Interviewer: The target is a helix-turn-helix protein from Flavobacteriales, with this sequence: MAIKNDKKKLNKTNALINKHLCNFIADKFLRVTKNQEGKSISQNQYSDMVGLSSSTISKLKSLEGYNIPISTIYNICRHEKYSLKVLFKEFEDKYGVDIPE

The starting minibinder is: SKDEIKAYEEAIAQLEDLIKNADKEFKKIKDPEKLLKVLRKKIADTYAESDDRQAIAKVAKKSIKKGNMKDYKDKLKEVKKKYEALLKEELN

Predicted starting complex, target first:
């Protein structure tokens, strides 16, 4: 009941989380897209390898980000051989103070 | 590293292209909301770090409101200089 009165605030907070998370992932992995051997590849090749469209990668890189599914985060991290636990710890370390309670 | 050098070089080239085309885009796209959307897309597509891209986009919005692209171009030049310094350091 109280959450309905603050839905507009929650939507803004959610958009901020999505923006920060997408930007964090893009800076970490998507500025220079690489195959599993560490060689630079095109964004189209990268998107094929992680099971995403190139337009989805572009949304991830956008200034607003988007409502990224957890499965997308997992697939990128699986390709990058990167721990989800470490990713979210680093995310919270960088952006935790910027996200409203 | 070789990949970092390429990324910095691409970011520099992209930022220079934005600088060169800023006044042209401002004259071409009369609708301020459409212009901002176009510039935000181009800024987002650069190899600059997200904090830099966000800062450039904020200045782009303010510049469009003022009707003058000077501050936007100045911000792009500032960020370009950052990546030129990073490139020089990496080549050492």
């Amino acid at each position: 009941m109280a959450i309905k009165n603050d839905k507009k605030k929650l939507n803004k907070t959610n958009a901020l989380i999505n923006k920060h998370l997408c930007n964090f992932i893009a800076d970490k992995f998507l500025r220079v897209t690489k195959n599993q051997e560490g060689k630079s590849i095109s964004q189209n090749q990268y998107s094929d390898m992680v099971g995403l469209s190139s337009s989805t990668i572009s949304k991830l890189k956008s200034l607003e980000g988007y409502n990224i599914p957890i499965s997308t985060i997992y697939n990128i991290c699986r390709h990058e051989k990167y721990s989800l636990k470490v990713l979210f710890k680093e995310f919270e370390d960088k952006y935790g103070v910027d996200i409203p309670e | 590293s070789k990949d970092e050098i390429k990324a910095y070089e691409e970011a520099i080239a992209q930022l220079e292209d934005l600088i060169k085309n800023a006044d042209k885009e401002f004259k071409k796209i009369k609708d301020p909301e459409k212009l901002l959307k176009v510039l935000r897309k181009k800024i987002a597509d650069t190899y600059a770090e997200s904090d830099d891209r966000q800062a450039i986009a904020k200045v782009a919005k303010k510049s469009i409101k003022k009707g003058n692209m000077k501050d936007y171009k100045d911000k792009l030049k500032e960020v370009k200089k950052k990546y030129e310094a990073l490139l020089k350091e990496e080549l050492n």

Designer: Every structure and every effect on binding described here comes from calculation, not experiment.

Interviewer: The first mutant combines A7Y, A44E and S50E. Binder Ala7 grazes target Val32, Ala44 rests on target Leu63, and Ser50 lies against target Asn23 while hydrogen-bonding to Asp27. What happens?

Designer: Predicted affinity falls sharply, and the starting design remains the current lead. No reliable bound structure emerges. Glu50 might repel target Asp27, but the three mutations cannot be judged separately.

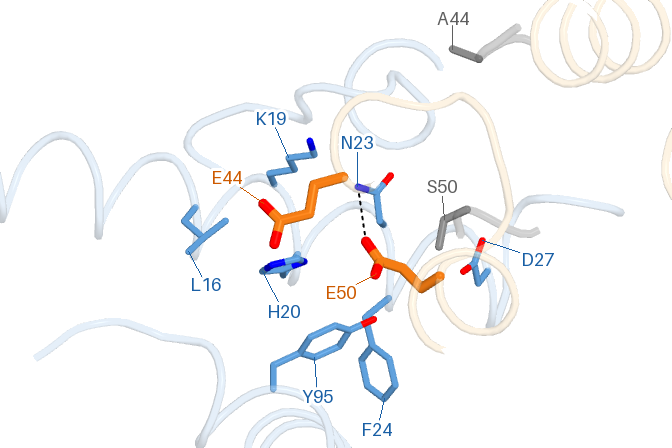
S50E and A44E near target Asn23 and Asp27, with old side chains in gray, new ones in orange and target residues in blue. Only one of the repeated predictions is pictured each time, with dashes for its possible hydrogen bonds; the discussion ignores those that don't recur across predictions.

Interviewer: In the binder's third helix, Gln54 leans on target Leu63 and hydrogen-bonds to its backbone. What does Q54K do?

Designer: It is predicted to destabilize the complex severely, leaving the new contacts uncertain. Lysine may bring positive charge too close to target Lys19.

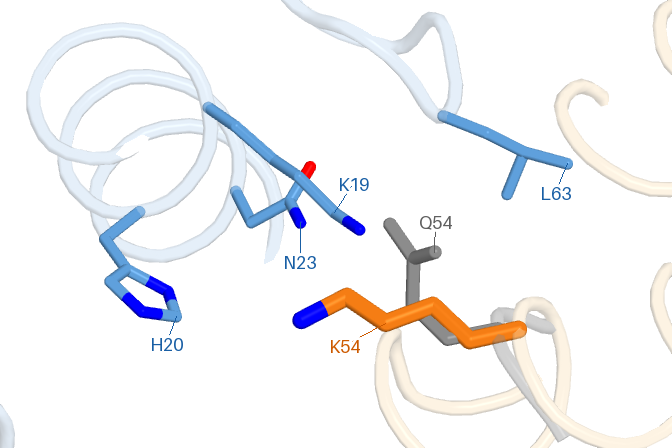
Q54K with target Lys19, His20, Asn23 and Leu63.

Interviewer: Next door, binder Arg53 forms a salt bridge with target Asp27 and a hydrogen bond to the backbone of target Lys61. How about R53D?

Designer: Predicted binding is greatly reduced, and the binder cannot be placed with confidence. Aspartate probably turns attraction to Asp27 into repulsion, and it lacks arginine's reach and hydrogen-bond donors.

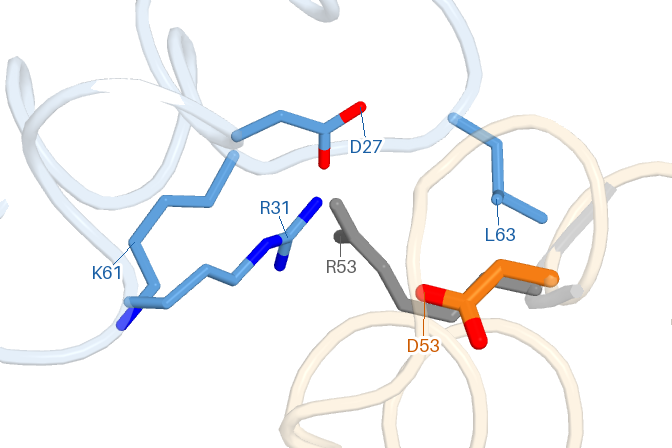
R53D with target Asp27, Arg31, Lys61 and Leu63.

Interviewer: Glu49, in the binder loop between the second and third helices, makes a salt bridge with target Arg31. What if E49D shortens it?

Designer: Predicted binding is essentially unchanged, so the current lead stays. Asp49 only brushes target Asp27 and Arg31, while the backbone of binder Ala48 gains a hydrogen bond to Arg31. Either that compensates, or the salt bridge is worth little.

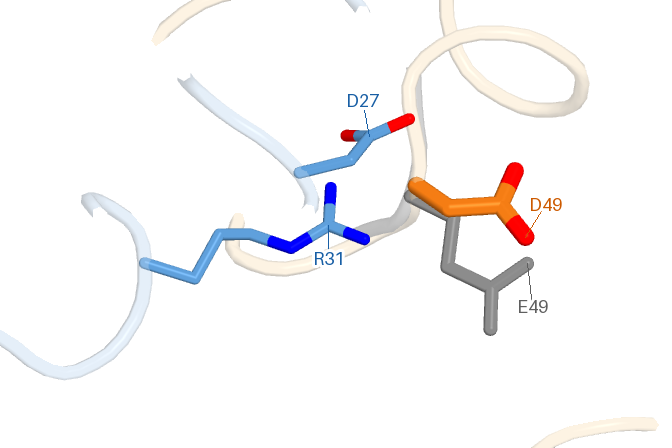
E49D with target Asp27 and Arg31.

Interviewer: Q54N shortens binder Gln54, which contacts target Leu63, but keeps its amide. How does that fare?

Designer: Predicted affinity rises, and this mutant becomes the current lead. Asn54 leaves Leu63 and hydrogen-bonds to target Lys19 and Asn23. The shorter side chain seems to hold its amide at a suitable distance from those polar residues on the target's helix.

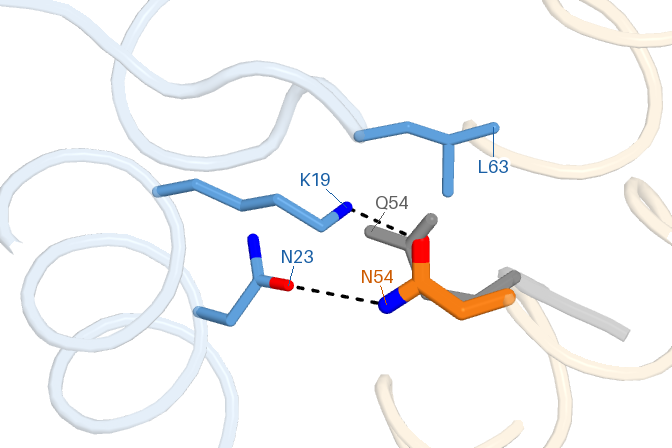
Q54N with target Lys19, Asn23 and Leu63.

Interviewer: Now take D3L, E49A and D51R together. Binder Asp3, Glu49 and Asp51 form salt bridges with target Lys34, Arg31 and Lys94, respectively. Asp3 also touches target Val32 and hydrogen-bonds to Ser40.

Designer: The calculation strongly disfavors this mutant and offers no dependable structure. Stripping acids from a surface that faces basic residues, while adding an arginine, plausibly spoils the charge match, though no single mutation can be blamed.

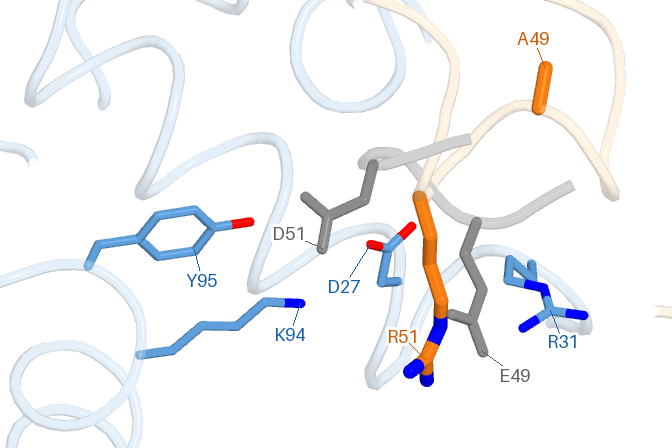
D51R and E49A, overlaid on the current lead's pose, with target Asp27, Arg31 and Lys94.

Interviewer: What about D3G, S50F and Y83F? Binder Asp3 pairs with target Lys34, Ser50 contacts target Asn23 and Asp27, and Tyr83, in the fourth helix, just reaches target Arg31.

Designer: The predicted effect is strongly negative, with no trustworthy contacts to inspect. Phenylalanine may crowd the serine's site, and glycine cannot keep the salt bridge, but their shares are unknown.

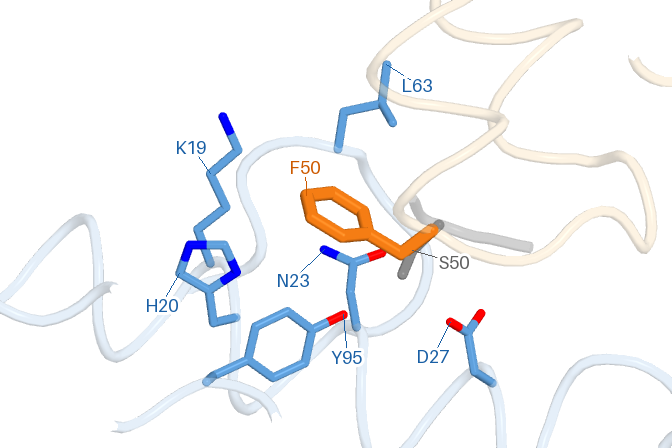
S50F with target Lys19, His20, Asn23 and Asp27.

Interviewer: S50R alone replaces that binder serine, which hydrogen-bonds to target Asp27 through both backbone and side chain. How does arginine do beside the acid?

Designer: Predicted affinity drops steeply, and the binding geometry is unresolved. Opposite charge is apparently not enough; the site probably needs a small residue that can hydrogen-bond at close range.

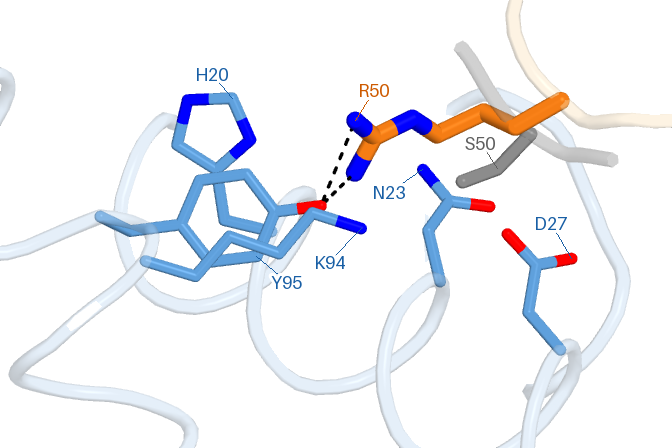
S50R with target Asn23, Asp27, Lys94 and Tyr95.

Interviewer: E49L swaps binder Glu49, the salt-bridge partner of target Arg31, for a hydrophobic residue. What follows?

Designer: Predicted binding is greatly improved, and E49L joins Q54N in the current lead. Leu49 nestles against target Asp27 and Arg31. Binder Tyr47 now presses on Arg31 and hydrogen-bonds to its backbone, and binder Ala44 meets target Ser62, although binder Asp3 loses its hydrogen bond to target Ser40. Leucine likely covers the nonpolar stems of Asp27 and Arg31, without the negative charge that glutamate or aspartate puts beside Asp27.

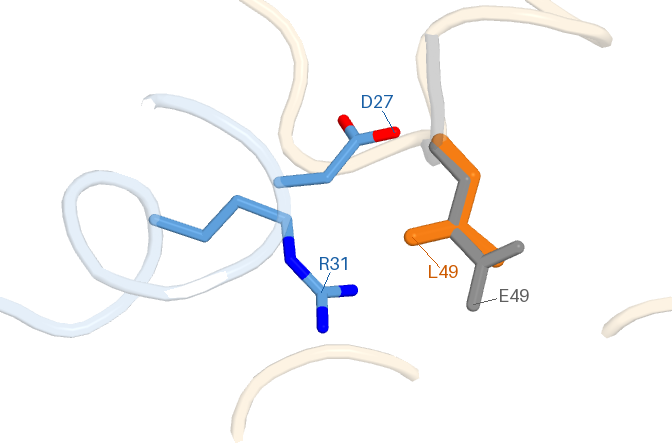
E49L with target Asp27 and Arg31.

Interviewer: Consider D45Q, Y47S and N54Q. Binder Asp45 has no lasting target contact, Tyr47 lies against target Arg31 and Val32, and Asn54 bonds to target Lys19 and Asn23.

Designer: The predicted effect is about neutral, so none is carried forward. Gln45 skims target Gln43, Ser58 and Lys61, Ser47 hydrogen-bonds to target Arg31, and Gln54 returns to target Leu63. Binder Lys6 gains contact with target Val32, while binder Ser50 loses its bond to the backbone of target Asn23, and binder Asp51 its bridge to target Lys94. Gains and losses may cancel.

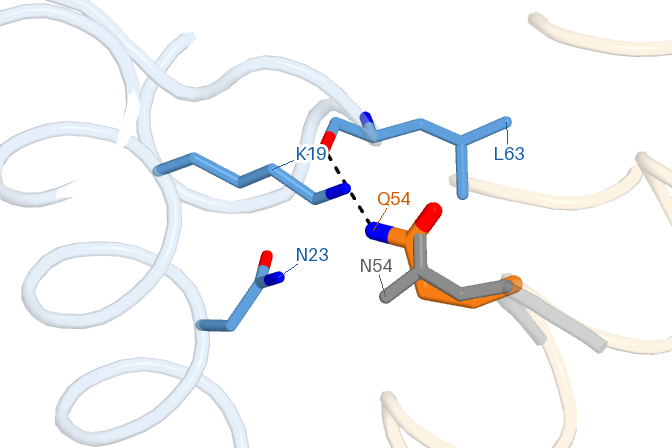
N54Q in the triple mutant, with target Lys19, Asn23 and Leu63.

Interviewer: In the binder's second helix, Arg40 lies along target Leu63 and forms a salt bridge with Glu64. What does R40F give?

Designer: A large fall in predicted affinity. Phe40 still touches Leu63 but cannot pair with Glu64, which suggests that charge matters at this target loop.

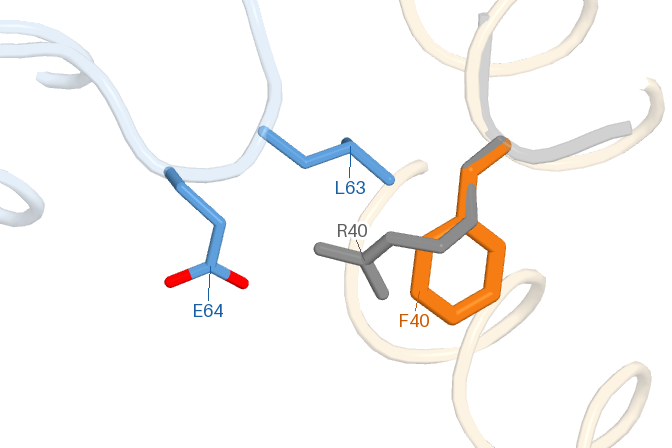
R40F with target Leu63 and Glu64.

Interviewer: And N54Q by itself, replacing the binder asparagine that bonds to target Lys19 and Asn23?

Designer: Predicted binding is reduced. Gln54 again rests on target Leu63 and bonds to its backbone, apparently the poorer arrangement. This hints that D45Q and Y47S together offset that cost in the earlier triple mutant.

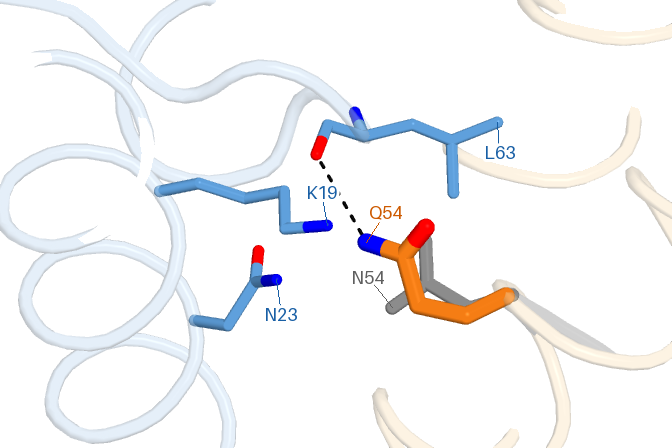
N54Q alone, with target Lys19, Asn23 and Leu63.

Interviewer: How about A7V, Y47E and S50Q? Binder Ala7 lightly contacts target Arg31 and Val32, Tyr47 sits against both, and Ser50 bonds to target Asn23 and Asp27.

Designer: The combination is predicted to destabilize the complex greatly, and no clear docking results. Glutamine may be too large at position 50, as arginine seems to be, though the other mutations could contribute.

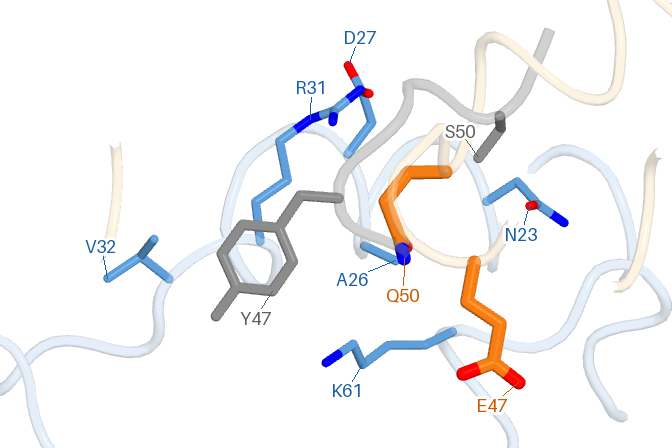
S50Q and Y47E with target Asn23, Asp27, Arg31 and Val32.

Interviewer: Y47D, S50A and N54F change binder Tyr47 at target Arg31, Ser50 at target Asn23 and Asp27, and Asn54 at target Lys19 and Asn23. The result?

Designer: The mutant is heavily disfavored by the calculation, and its contacts cannot be assigned. Alanine lacks serine's hydroxyl and phenylalanine lacks asparagine's amide, so lost hydrogen bonds are a plausible cause, but Asp47 may also play a part.

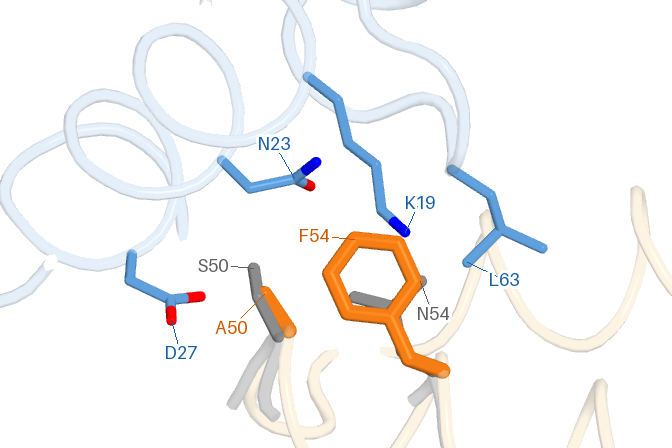
N54F and S50A with target Lys19, Asn23, Asp27 and Leu63.

Interviewer: Take K6R, D51E and R53E. Binder Lys6 hydrogen-bonds to target Ser40, Asp51 pairs with target Lys94, and Arg53 links target Asp27 and Lys61.

Designer: Predicted affinity falls a long way, with no convincing bound arrangement. The charge reversal at position 53 is the likeliest cause, given R53D, although this mutant does not isolate it.

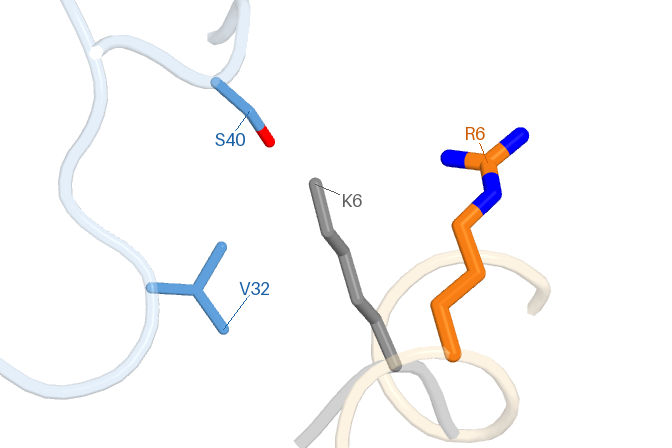
K6R, overlaid on the current lead's pose, with target Val32 and Ser40.

Interviewer: What of E10Q, D45Q and Y47S? Binder Glu10 and Asp45 make no consistent target contact, while Tyr47 lies on target Arg31 and Val32 and bonds to the Arg31 backbone.

Designer: They are predicted to stabilize the complex, and all three enter the current lead. Gln10 and Ser47 both hydrogen-bond to the backbone of target Arg31. Ser47 also nestles against that residue and bonds to it through its own backbone, while Gln45 only grazes target Gln43, Ser58 and Lys61. Binder Lys6 and Ala7 settle against target Val32 and Arg31, respectively, and binder Asp51 loses its bridge to target Lys94. The smaller serine may let the binder's first helix approach, but the credit belongs to the set.

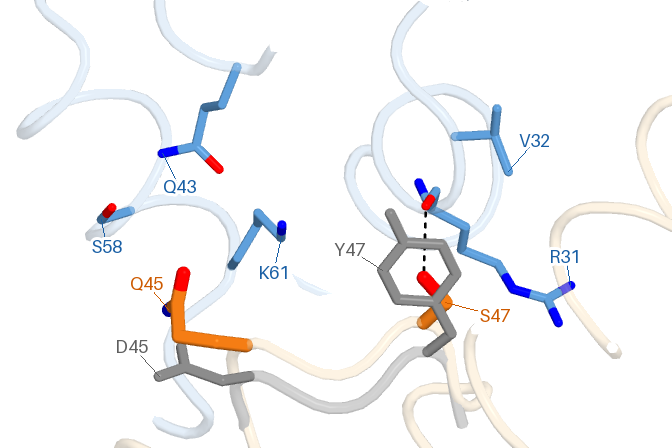
Y47S and D45Q with target Arg31, Val32, Gln43, Ser58 and Lys61.

Interviewer: Which design ranks highest overall?

Designer: That one, carrying E10Q, D45Q, Y47S, E49L and Q54N. Its predicted binding is greatly improved over the start, and its interface is modelled with confidence. Its sequence is: SKDEIKAYEQAIAQLEDLIKNADKEFKKIKDPEKLLKVLRKKIAQTSALSDDRNAIAKVAKKSIKKGNMKDYKDKLKEVKKKYEALLKEELN

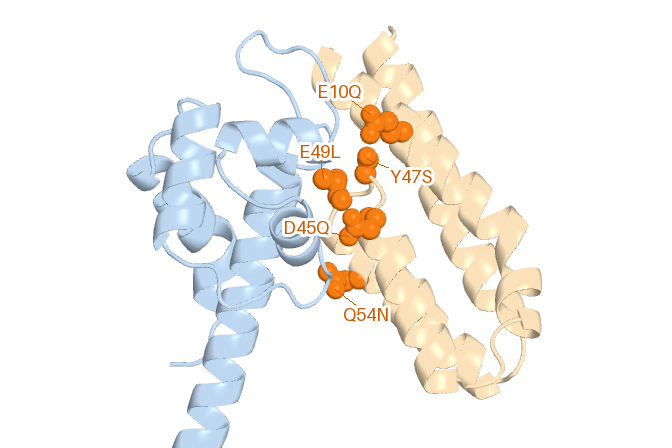
The final complex, with the target in pale blue, the binder in pale orange and side chains that differ from the start as orange spheres.

Interviewer: So what does this target want from a binder?

Designer: The predictions favor closely fitted polar groups on the binder's third helix: a small Ser50 at target Asn23 and Asp27, a positive Arg53 reaching target Asp27 and the Lys61 backbone, and a short amide, Asn54, at target Lys19 and Asn23. They also favor binder Arg40 against target Leu63 and Glu64.

Around target Arg31, they prefer hydrophobic leucine to an acid at binder position 49, along with Gln10, Gln45 and Ser47 as a group. Binder Asp3 keeps its modelled salt bridge with target Lys34, though its value is not isolated. The predictions argue against bulk at binder position 50, an acid at 53, lysine at 54 and phenylalanine at 40.